Side chain by side chain: a minibinder for a DUF4426 protein

The target is a DUF4426 domain-containing protein from unclassified Candidatus Rokubacteria.

Target sequence: MRWLLVSTLVGLAACAGPSRMVRPADFPFHATDHPFFDVHWRLERNAERVLAVGLVEAARQAGIAGVTLELRGVDSSGRVVSRSLGTTYGAPLLFLGETRPFTVRLRPAGQEQRFELRVWSFRWEFGKGGRDGGR

Starting binder sequence: MKIYKYEVKVDIFDSNGDLLSEALFIYESTKLLTKDQVKEKVYERVKFLLDEGLSFTIEVERLN

Here is the predicted structure of the unmutated complex.
Amino acid sequence: MRWLLVSTLVGLAACAGPSRMVRPADFPFHATDHPFFDVHWRLERNAERVLAVGLVEAARQAGIAGVTLELRGVDSSGRVVSRSLGTTYGAPLLFLGETRPFTVRLRPAGQEQRFELRVWSFRWEFGKGGRDGGR
Amino acid sequence: MKIYKYEVKVDIFDSNGDLLSEALFIYESTKLLTKDQVKEKVYERVKFLLDEGLSFTIEVERLN
Repeated sequence: MRWLLVSTLVGLAACAGPSRMVRPADFPFHATDHPFFDVHWRLERNAERVLAVGLVEAARQAGIAGVTLELRGVDSSGRVVSRSLGTTYGAPLLFLGETRPFTVRLRPAGQEQRFELRVWSFRWEFGKGGRDGGR
Repeated sequence: MKIYKYEVKVDIFDSNGDLLSEALFIYESTKLLTKDQVKEKVYERVKFLLDEGLSFTIEVERLN
């Protein structure tokens, strides 16, 4: 009885305490134009660094083993003046509807008017990870 | 049992012909396949991209 109650209370505290799962709706930016993924993200920046922080969601395909994102800094004429790559982390196989976190760090060149984020490349477990017959 | 492994790269292009992203994976088979046979199987899996107005290329290299 005593250990079960303590375990239950600790479990409830853990669920309510440290944090809830970060979710796609928690981010202001959403990119939905990729055939495999939706990307939900925000920028965090200061004078010395820019971070793209977010989630990659396996919105349309399962069996993804890793996603590399590119953060690009673009000047007022549309020229790319800085870029950086970052990779998602967590479990290697991403099922449909699941998310993986990422942080892409970039040192700005100083001329950037805006920053763009895209899925640069991804590893796919072809024929594994739950492809359905409809696809 | 022998497992043949093929490294596959699918470059995906948007409707303007600009590179959108690359899919990378290992295709495995219990049968020895030619590059063209692997490309055909990969094509059937990625051809949905055409319905979305995208295009792609498929490159295959046998690993073993």

All structures and binding outcomes here are computed predictions, and none has been checked by experiment.

Problem: Glu22, on the binder's second strand, forms backbone hydrogen bonds with target Trp120 and Phe122 and rests against Ser121 between them. What does Glu22→Lys do to binding?

Solution: It strengthens predicted binding, and this variant becomes the current lead. Lys22 keeps the same contacts, while binder Tyr27 loses touch with target Phe126. The reversed charge may suit the surroundings, but the contacts do not explain the gain.

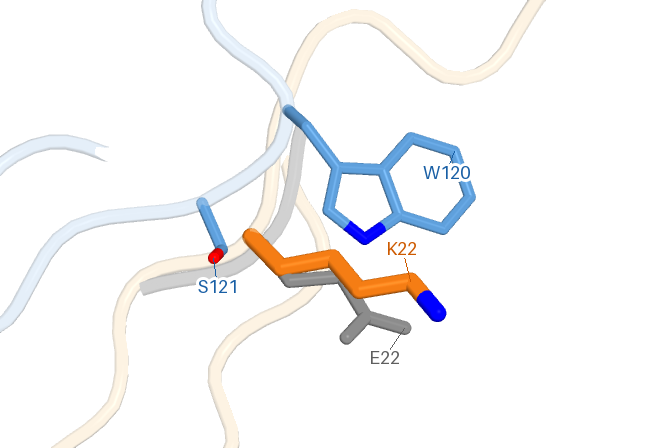
Binder Glu22→Lys, with the old side chain in gray, the new one in orange, and target Trp120 and Ser121 in blue. The close-ups each come from a single predicted structure, whose polar contacts are dashed; a bond that most other predictions lack is treated as absent in the text.

Problem: On the same binder strand, Ala23 sits against target Phe122, and binder Ile26 grazes target Arg123, Gly127 and Lys128. Does pairing Ala23→Tyr with Ile26→Gln help or hurt?

Solution: It hurts badly in the prediction, which yields no reliable bound arrangement. Tyrosine may be too large for alanine's space, or glutamine may support the strand less well than isoleucine. Either mutation could be responsible.

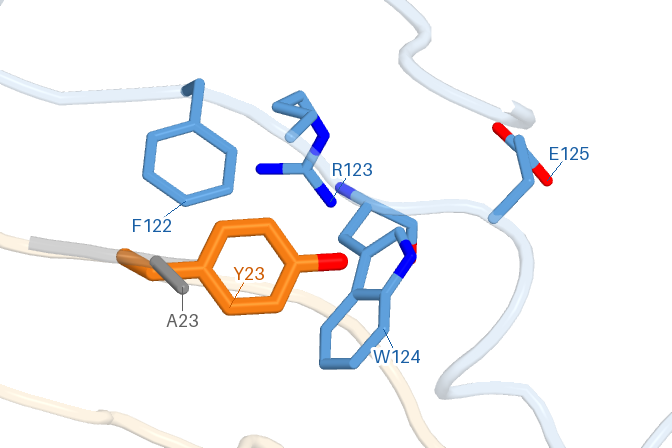
Binder Ala23→Tyr, overlaid on the earlier design's pose, with target Phe122, Arg123, Trp124 and Glu125.

Problem: Binder Leu24 pairs its backbone with target Phe122 and Trp124. Is Leu24→Lys a gain or a loss for binding?

Solution: Seemingly a large loss, and the binder's predicted placement becomes uncertain. Lysine can make the same backbone bonds, so the side chain probably matters too. A positive charge may be a poor replacement for a nonpolar group near target Arg123.

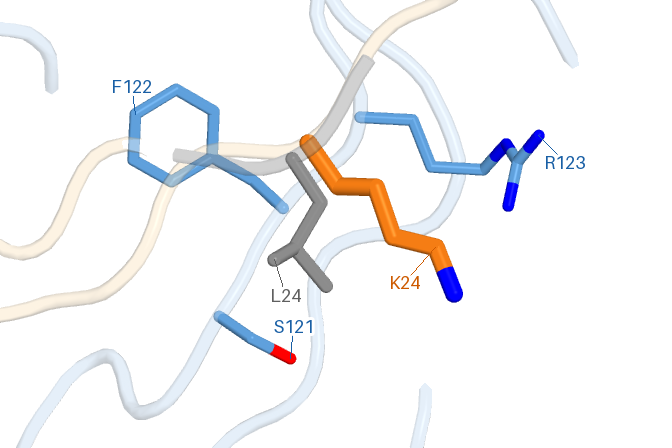
Binder Leu24→Lys beside target Ser121, Phe122 and Arg123.

Problem: Ile12, on the binder's first strand, leans against the ring of target Phe122. What does Ile12→Gln do to binding?

Solution: It sharply weakens predicted binding, leaving no trustworthy complex to inspect. A likely reason is that glutamine's polar amide cannot reproduce a fitted hydrophobic contact, since burying an amide without hydrogen bond partners is costly.

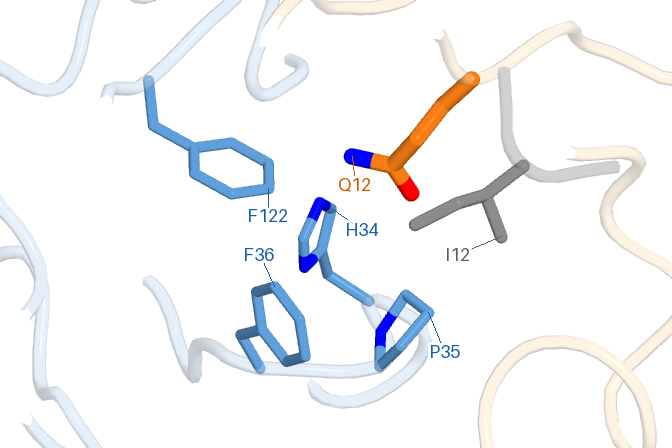
Binder Ile12→Gln with target His34, Pro35, Phe36 and Phe122.

Problem: Ile12→Phe puts an aromatic ring where the binder's isoleucine meets target Phe122. Does it help or hurt?

Solution: It hurts predicted binding, though less than glutamine does. Again the binder cannot be placed with confidence. Being hydrophobic is apparently not enough, and a broad, flat ring may fit poorly where a branched chain sits.

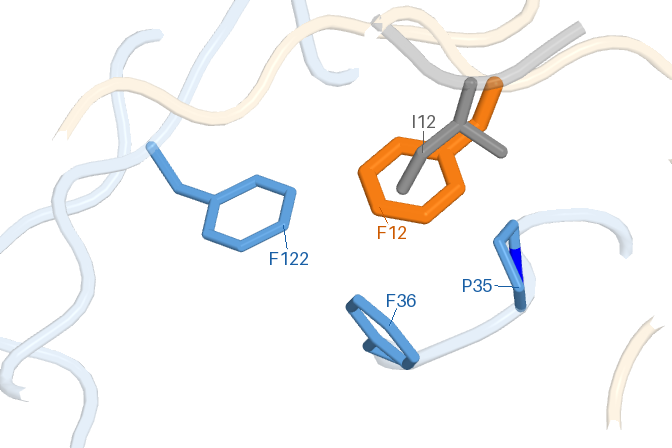
Binder Ile12→Phe with target Pro35, Phe36 and Phe122.

Problem: Ser21, on the binder's second strand, touches target His34 and hydrogen bonds to both it and the backbone of target Val119. Glu52, on the binder's helix, only brushes target Pro35. Is Ser21→Thr with Glu52→Arg a gain or a loss?

Solution: A loss, according to the prediction. Thr21 preserves serine's contacts. Arg52 settles against target Pro35 but comes close to target Arg60, and binder Phe48 loses contact with target Gln61. Repulsion between the arginines is a plausible cause, although neither mutation is tested alone.

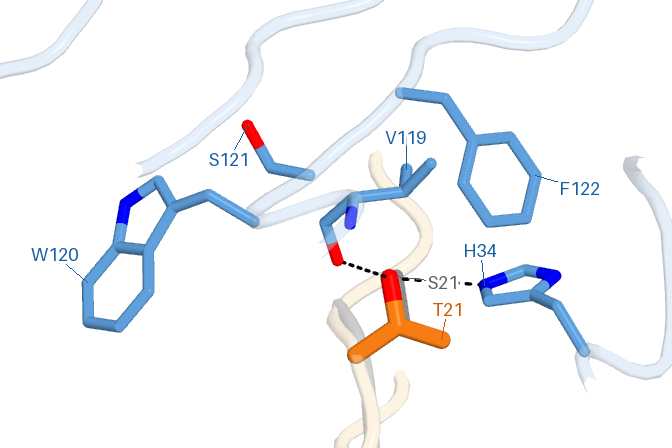
Binder Ser21→Thr with target His34, Val119, Trp120, Ser121 and Phe122.

Problem: Ile12→Val trims one carbon from the binder side chain resting on target Phe122. What does that do to binding?

Solution: It greatly weakens predicted binding, and no dependable docking emerges. Valine keeps the branching but may fall short of the target's ring. Together, the glutamine, phenylalanine and valine variants suggest that this position needs isoleucine's reach and shape as well as its hydrophobicity.

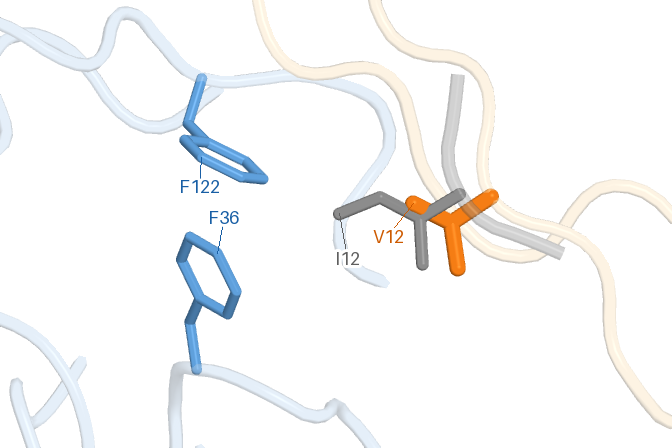
Binder Ile12→Val with target Phe36 and Phe122.

Problem: In the current lead, Phe25 on the second strand lies against target Trp124. Does Phe25→Leu help or hurt?

Solution: It helps predicted binding and joins Lys22 in the current lead. Leu25 touches both target Trp124 and Phe126. Binder Tyr27 also regains target Phe126, and binder Arg45 meets target Trp124. A smaller, more flexible hydrophobic side chain may let its neighbors close in around these two rings.

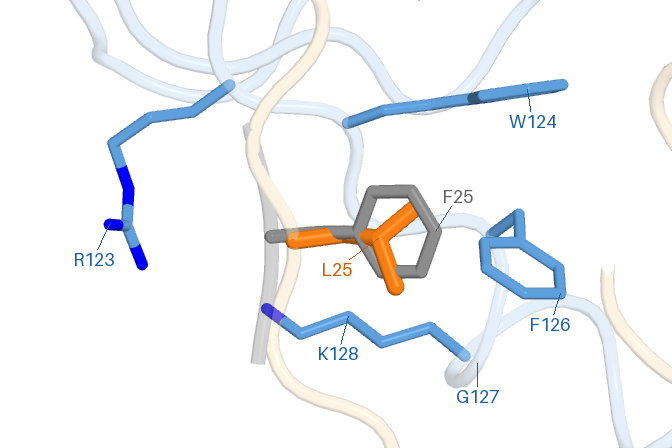
Binder Phe25→Leu with target Arg123, Trp124, Phe126, Gly127 and Lys128.

Problem: Val46, on the binder's helix, also touches target Trp124. Would you call Val46→Ala a gain or a loss?

Solution: A predicted gain, so Ala46 is carried forward. It still touches the tryptophan, which now meets binder Ala23 and Phe48 as well. The smaller side chain probably lets the ring nestle between strand and helix. Alanine also generally suits helices better than valine does.

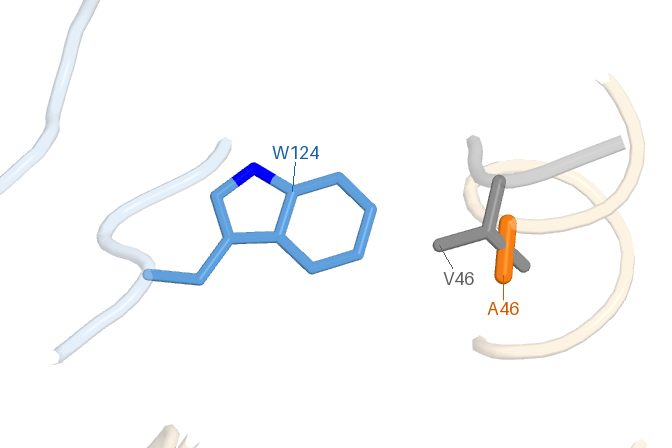
Binder Val46→Ala beside target Trp124.

Problem: Binder Ala46 now offers target Trp124 just a methyl group. What does Ala46→Phe do to binding?

Solution: It weakens predicted binding severely. Phe46 reaches target Phe36 as well as Trp124, but binder Ala23 and Phe48 both lose the tryptophan. The ring likely takes up room that target Trp124 needs, consistent with alanine outperforming valine here.

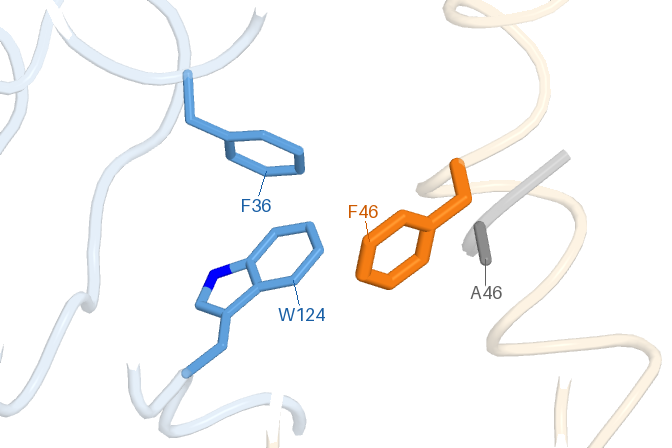
Binder Ala46→Phe with target Phe36 and Trp124.

Problem: Binder Ala23 contacts target Phe122 and Trp124, while Leu54, in a binder loop, rests on target Pro35. Does combining Ala23→Leu and Leu54→Pro help or hurt?

Solution: It hurts predicted binding a great deal, and the binder shifts position. Leu23 touches target Phe122, Arg123 and Trp124, while Pro54 hardly reaches target Pro35. Binder Leu49 moves from that proline to target Trp124, with binder Leu50 taking its place, and binder Phe48 loses target Phe36 and Trp124. Extra bulk at position 23, a stiffened loop, or both could be displacing the helix.

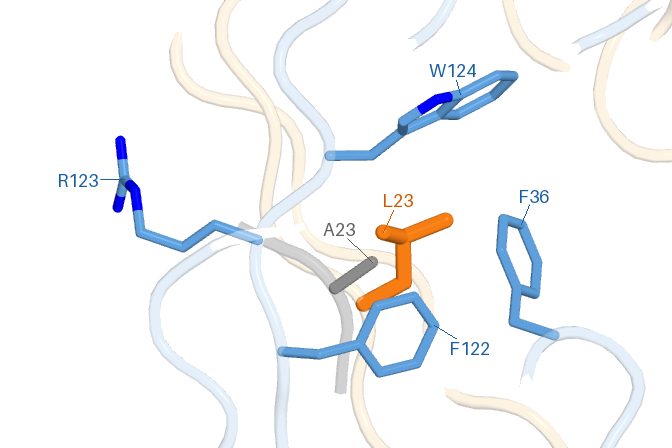
Binder Ala23→Leu with target Phe36, Phe122, Arg123 and Trp124.

Problem: Leu19, in another binder loop, touches target Trp120 and makes a backbone hydrogen bond to target Arg118. Binder Leu54 still rests on target Pro35. Is Leu19→Phe with Leu54→Phe a gain or a loss?

Solution: A gain in the prediction, and both mutations enter the current lead. Phe19 stays on target Trp120 but gives up the hydrogen bond, Phe54 stays on target Pro35, and binder Leu20 picks up target His34. Aromatic rings often stack well on tryptophan and proline, which may explain the result, though neither mutation can take the credit alone.

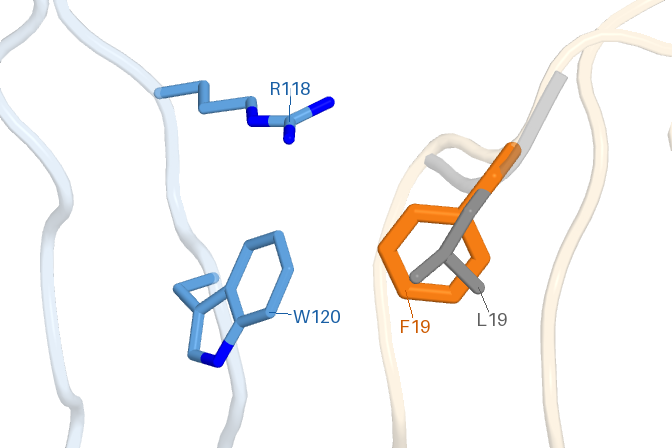
Binder Leu19→Phe with target Arg118 and Trp120.

Problem: Arg45, on the helix of the current lead, lies against target Phe126. What does Arg45→Glu do to binding?

Solution: Nothing notable. Predicted binding holds steady, and the current lead keeps arginine. Glu45 touches target Trp124 and Phe126, so the contact here probably depends more on the side chain's carbon stem than on its charge.

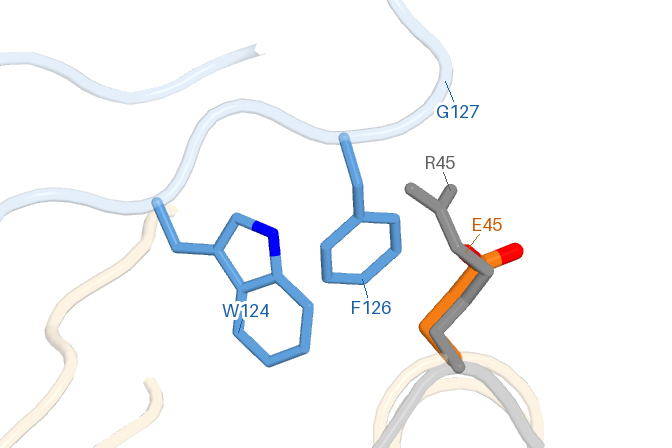
Binder Arg45→Glu with target Trp124, Phe126 and Gly127.

Problem: From the binder's helix, Phe48 reaches target Phe36, Gln61 and Trp124. Does Phe48→Leu help or hurt?

Solution: It hurts predicted binding. Leu48 makes no lasting contact with the target, and binder Tyr27 loses target Phe126. Leucine seems too small to bridge the separate stretches of target chain that the ring spans.

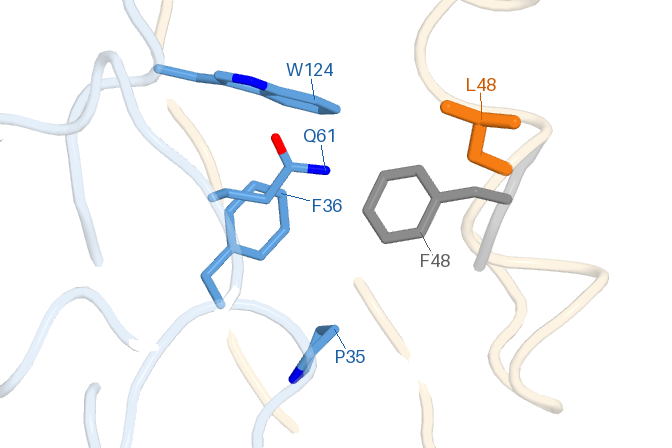
Binder Phe48→Leu with target Pro35, Phe36, Gln61 and Trp124.

Problem: Binder Ile12 sits on target Phe122, and binder Leu24 shares backbone hydrogen bonds with target Phe122 and Trp124. Is Ile12→Arg plus Leu24→Tyr a gain or a loss?

Solution: Seemingly a heavy loss, with no convincing complex predicted. Given the other variants at position 12, a charge in that hydrophobic contact could be enough to explain it. The effect of tyrosine alone remains unknown.

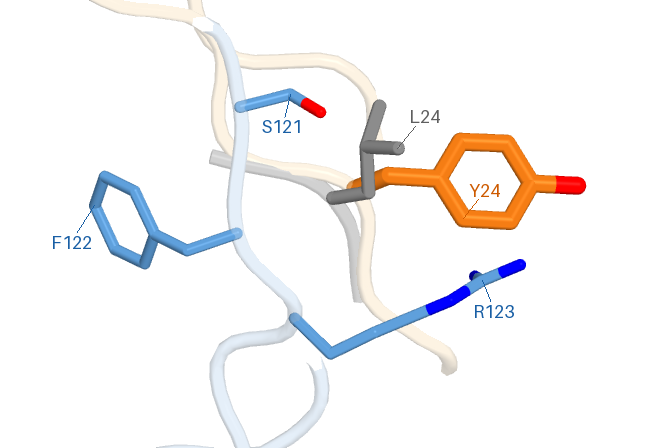
Binder Leu24→Tyr, overlaid on the earlier design's pose, with target Ser121, Phe122 and Arg123.

Problem: Leu24→Ile moves the branch point of the binder residue paired with target Phe122 and Trp124. What does it do to binding?

Solution: Very little in the prediction, so Leu24 stays. Ile24 keeps the backbone bonds to both partners. Set beside the lysine variant, this suggests that the position tolerates a change of shape if the side chain stays nonpolar and similar in size.

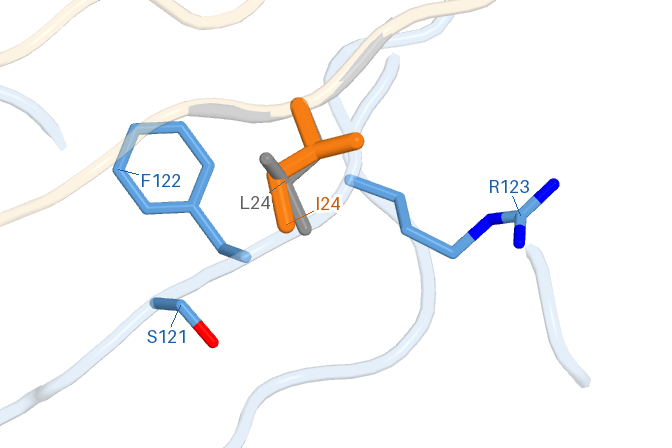
Binder Leu24→Ile with target Ser121, Phe122 and Arg123.

Problem: Ser29, on the binder's second strand, has no consistent target contact, while Val42 on its helix touches target Phe126. Does Ser29→Leu with Val42→Tyr help or hurt?

Solution: It hurts predicted binding badly. Leu29 reaches target Gly134 and binder Ile12 gains target Phe36, but Tyr42 has no stable hold on the target. Binder Ser21 also loses its packing against target His34 and its bond to the backbone of target Val119. Tyrosine may be too bulky for valine's place, though the two mutations cannot be separated here.

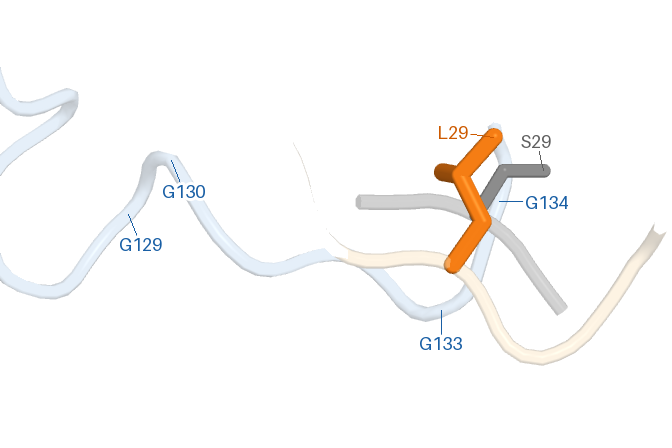
Binder Ser29→Leu with target Gly129, Gly130, Gly133 and Gly134.

Problem: Arg45→Lys keeps the positive charge where the binder's helix meets target Phe126. Is this variant a gain or a loss?

Solution: Seemingly neither. The prediction is a wash, and Arg45 stays. Lys45 still touches target Phe126, although binder Tyr27 no longer does. As with glutamate, a flexible carbon stem appears to be sufficient.

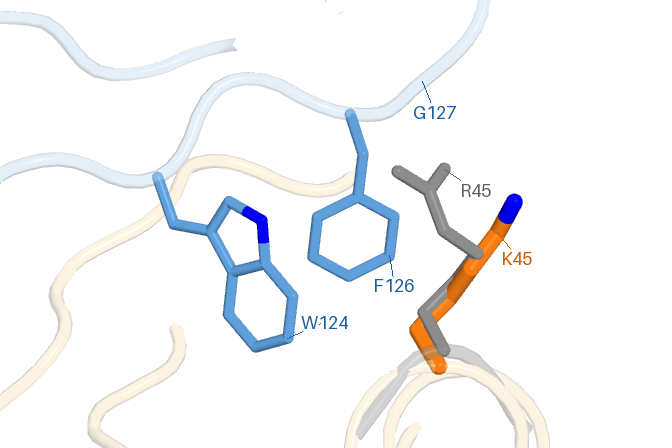
Binder Arg45→Lys with target Trp124, Phe126 and Gly127.

The best design overall carries Leu19→Phe, Glu22→Lys, Phe25→Leu, Val46→Ala and Leu54→Phe. It ranks far above the starting binder in predicted binding, and its interface is modelled with confidence.

Final binder sequence: MKIYKYEVKVDIFDSNGDFLSKALLIYESTKLLTKDQVKEKVYERAKFLLDEGFSFTIEVERLN

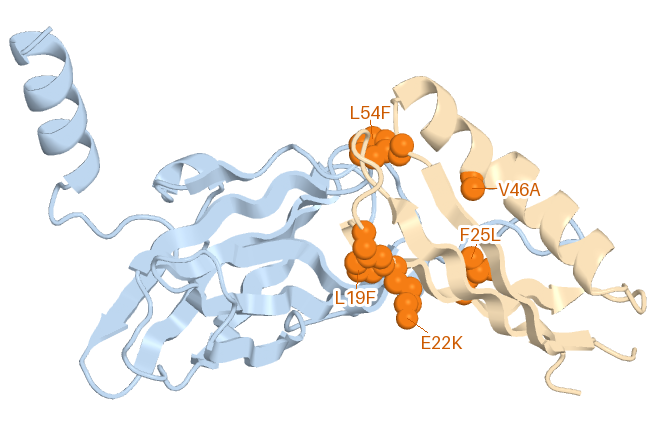
The whole final complex, with the target in pale blue, the binder in pale orange, and side chains that differ from the start as orange spheres.

The predictions favor a binder that lays its second strand alongside the target's, with positions 22 and 24 making backbone hydrogen bonds to target Trp120, Phe122 and Trp124. On the binder, lysine is preferred to glutamate at 22, and either leucine or isoleucine serves at 24. Binder Ser21 adds hydrogen bonds to target His34 and Val119.

Around that strand, they favor hydrophobic side chains sized to the target's rings. Binder Ile12 suits target Phe122, alanines at binder positions 23 and 46 appear to leave room for target Trp124, and binder Leu25, Tyr27 and Val42 gather around target Phe126. Phenylalanine does well at binder position 48, which spans target Phe36, Gln61 and Trp124, and as a pair at 19 and 54, against target Trp120 and Pro35. Binder position 45 accepts arginine, lysine or glutamate.

In the binder, the predictions argue against replacing Ile12, putting lysine at 24, enlarging Ala46 or shrinking Phe48. Bulk at 23 or 42, arginine at 52 and proline at 54 also look risky, though each appears only alongside a second mutation.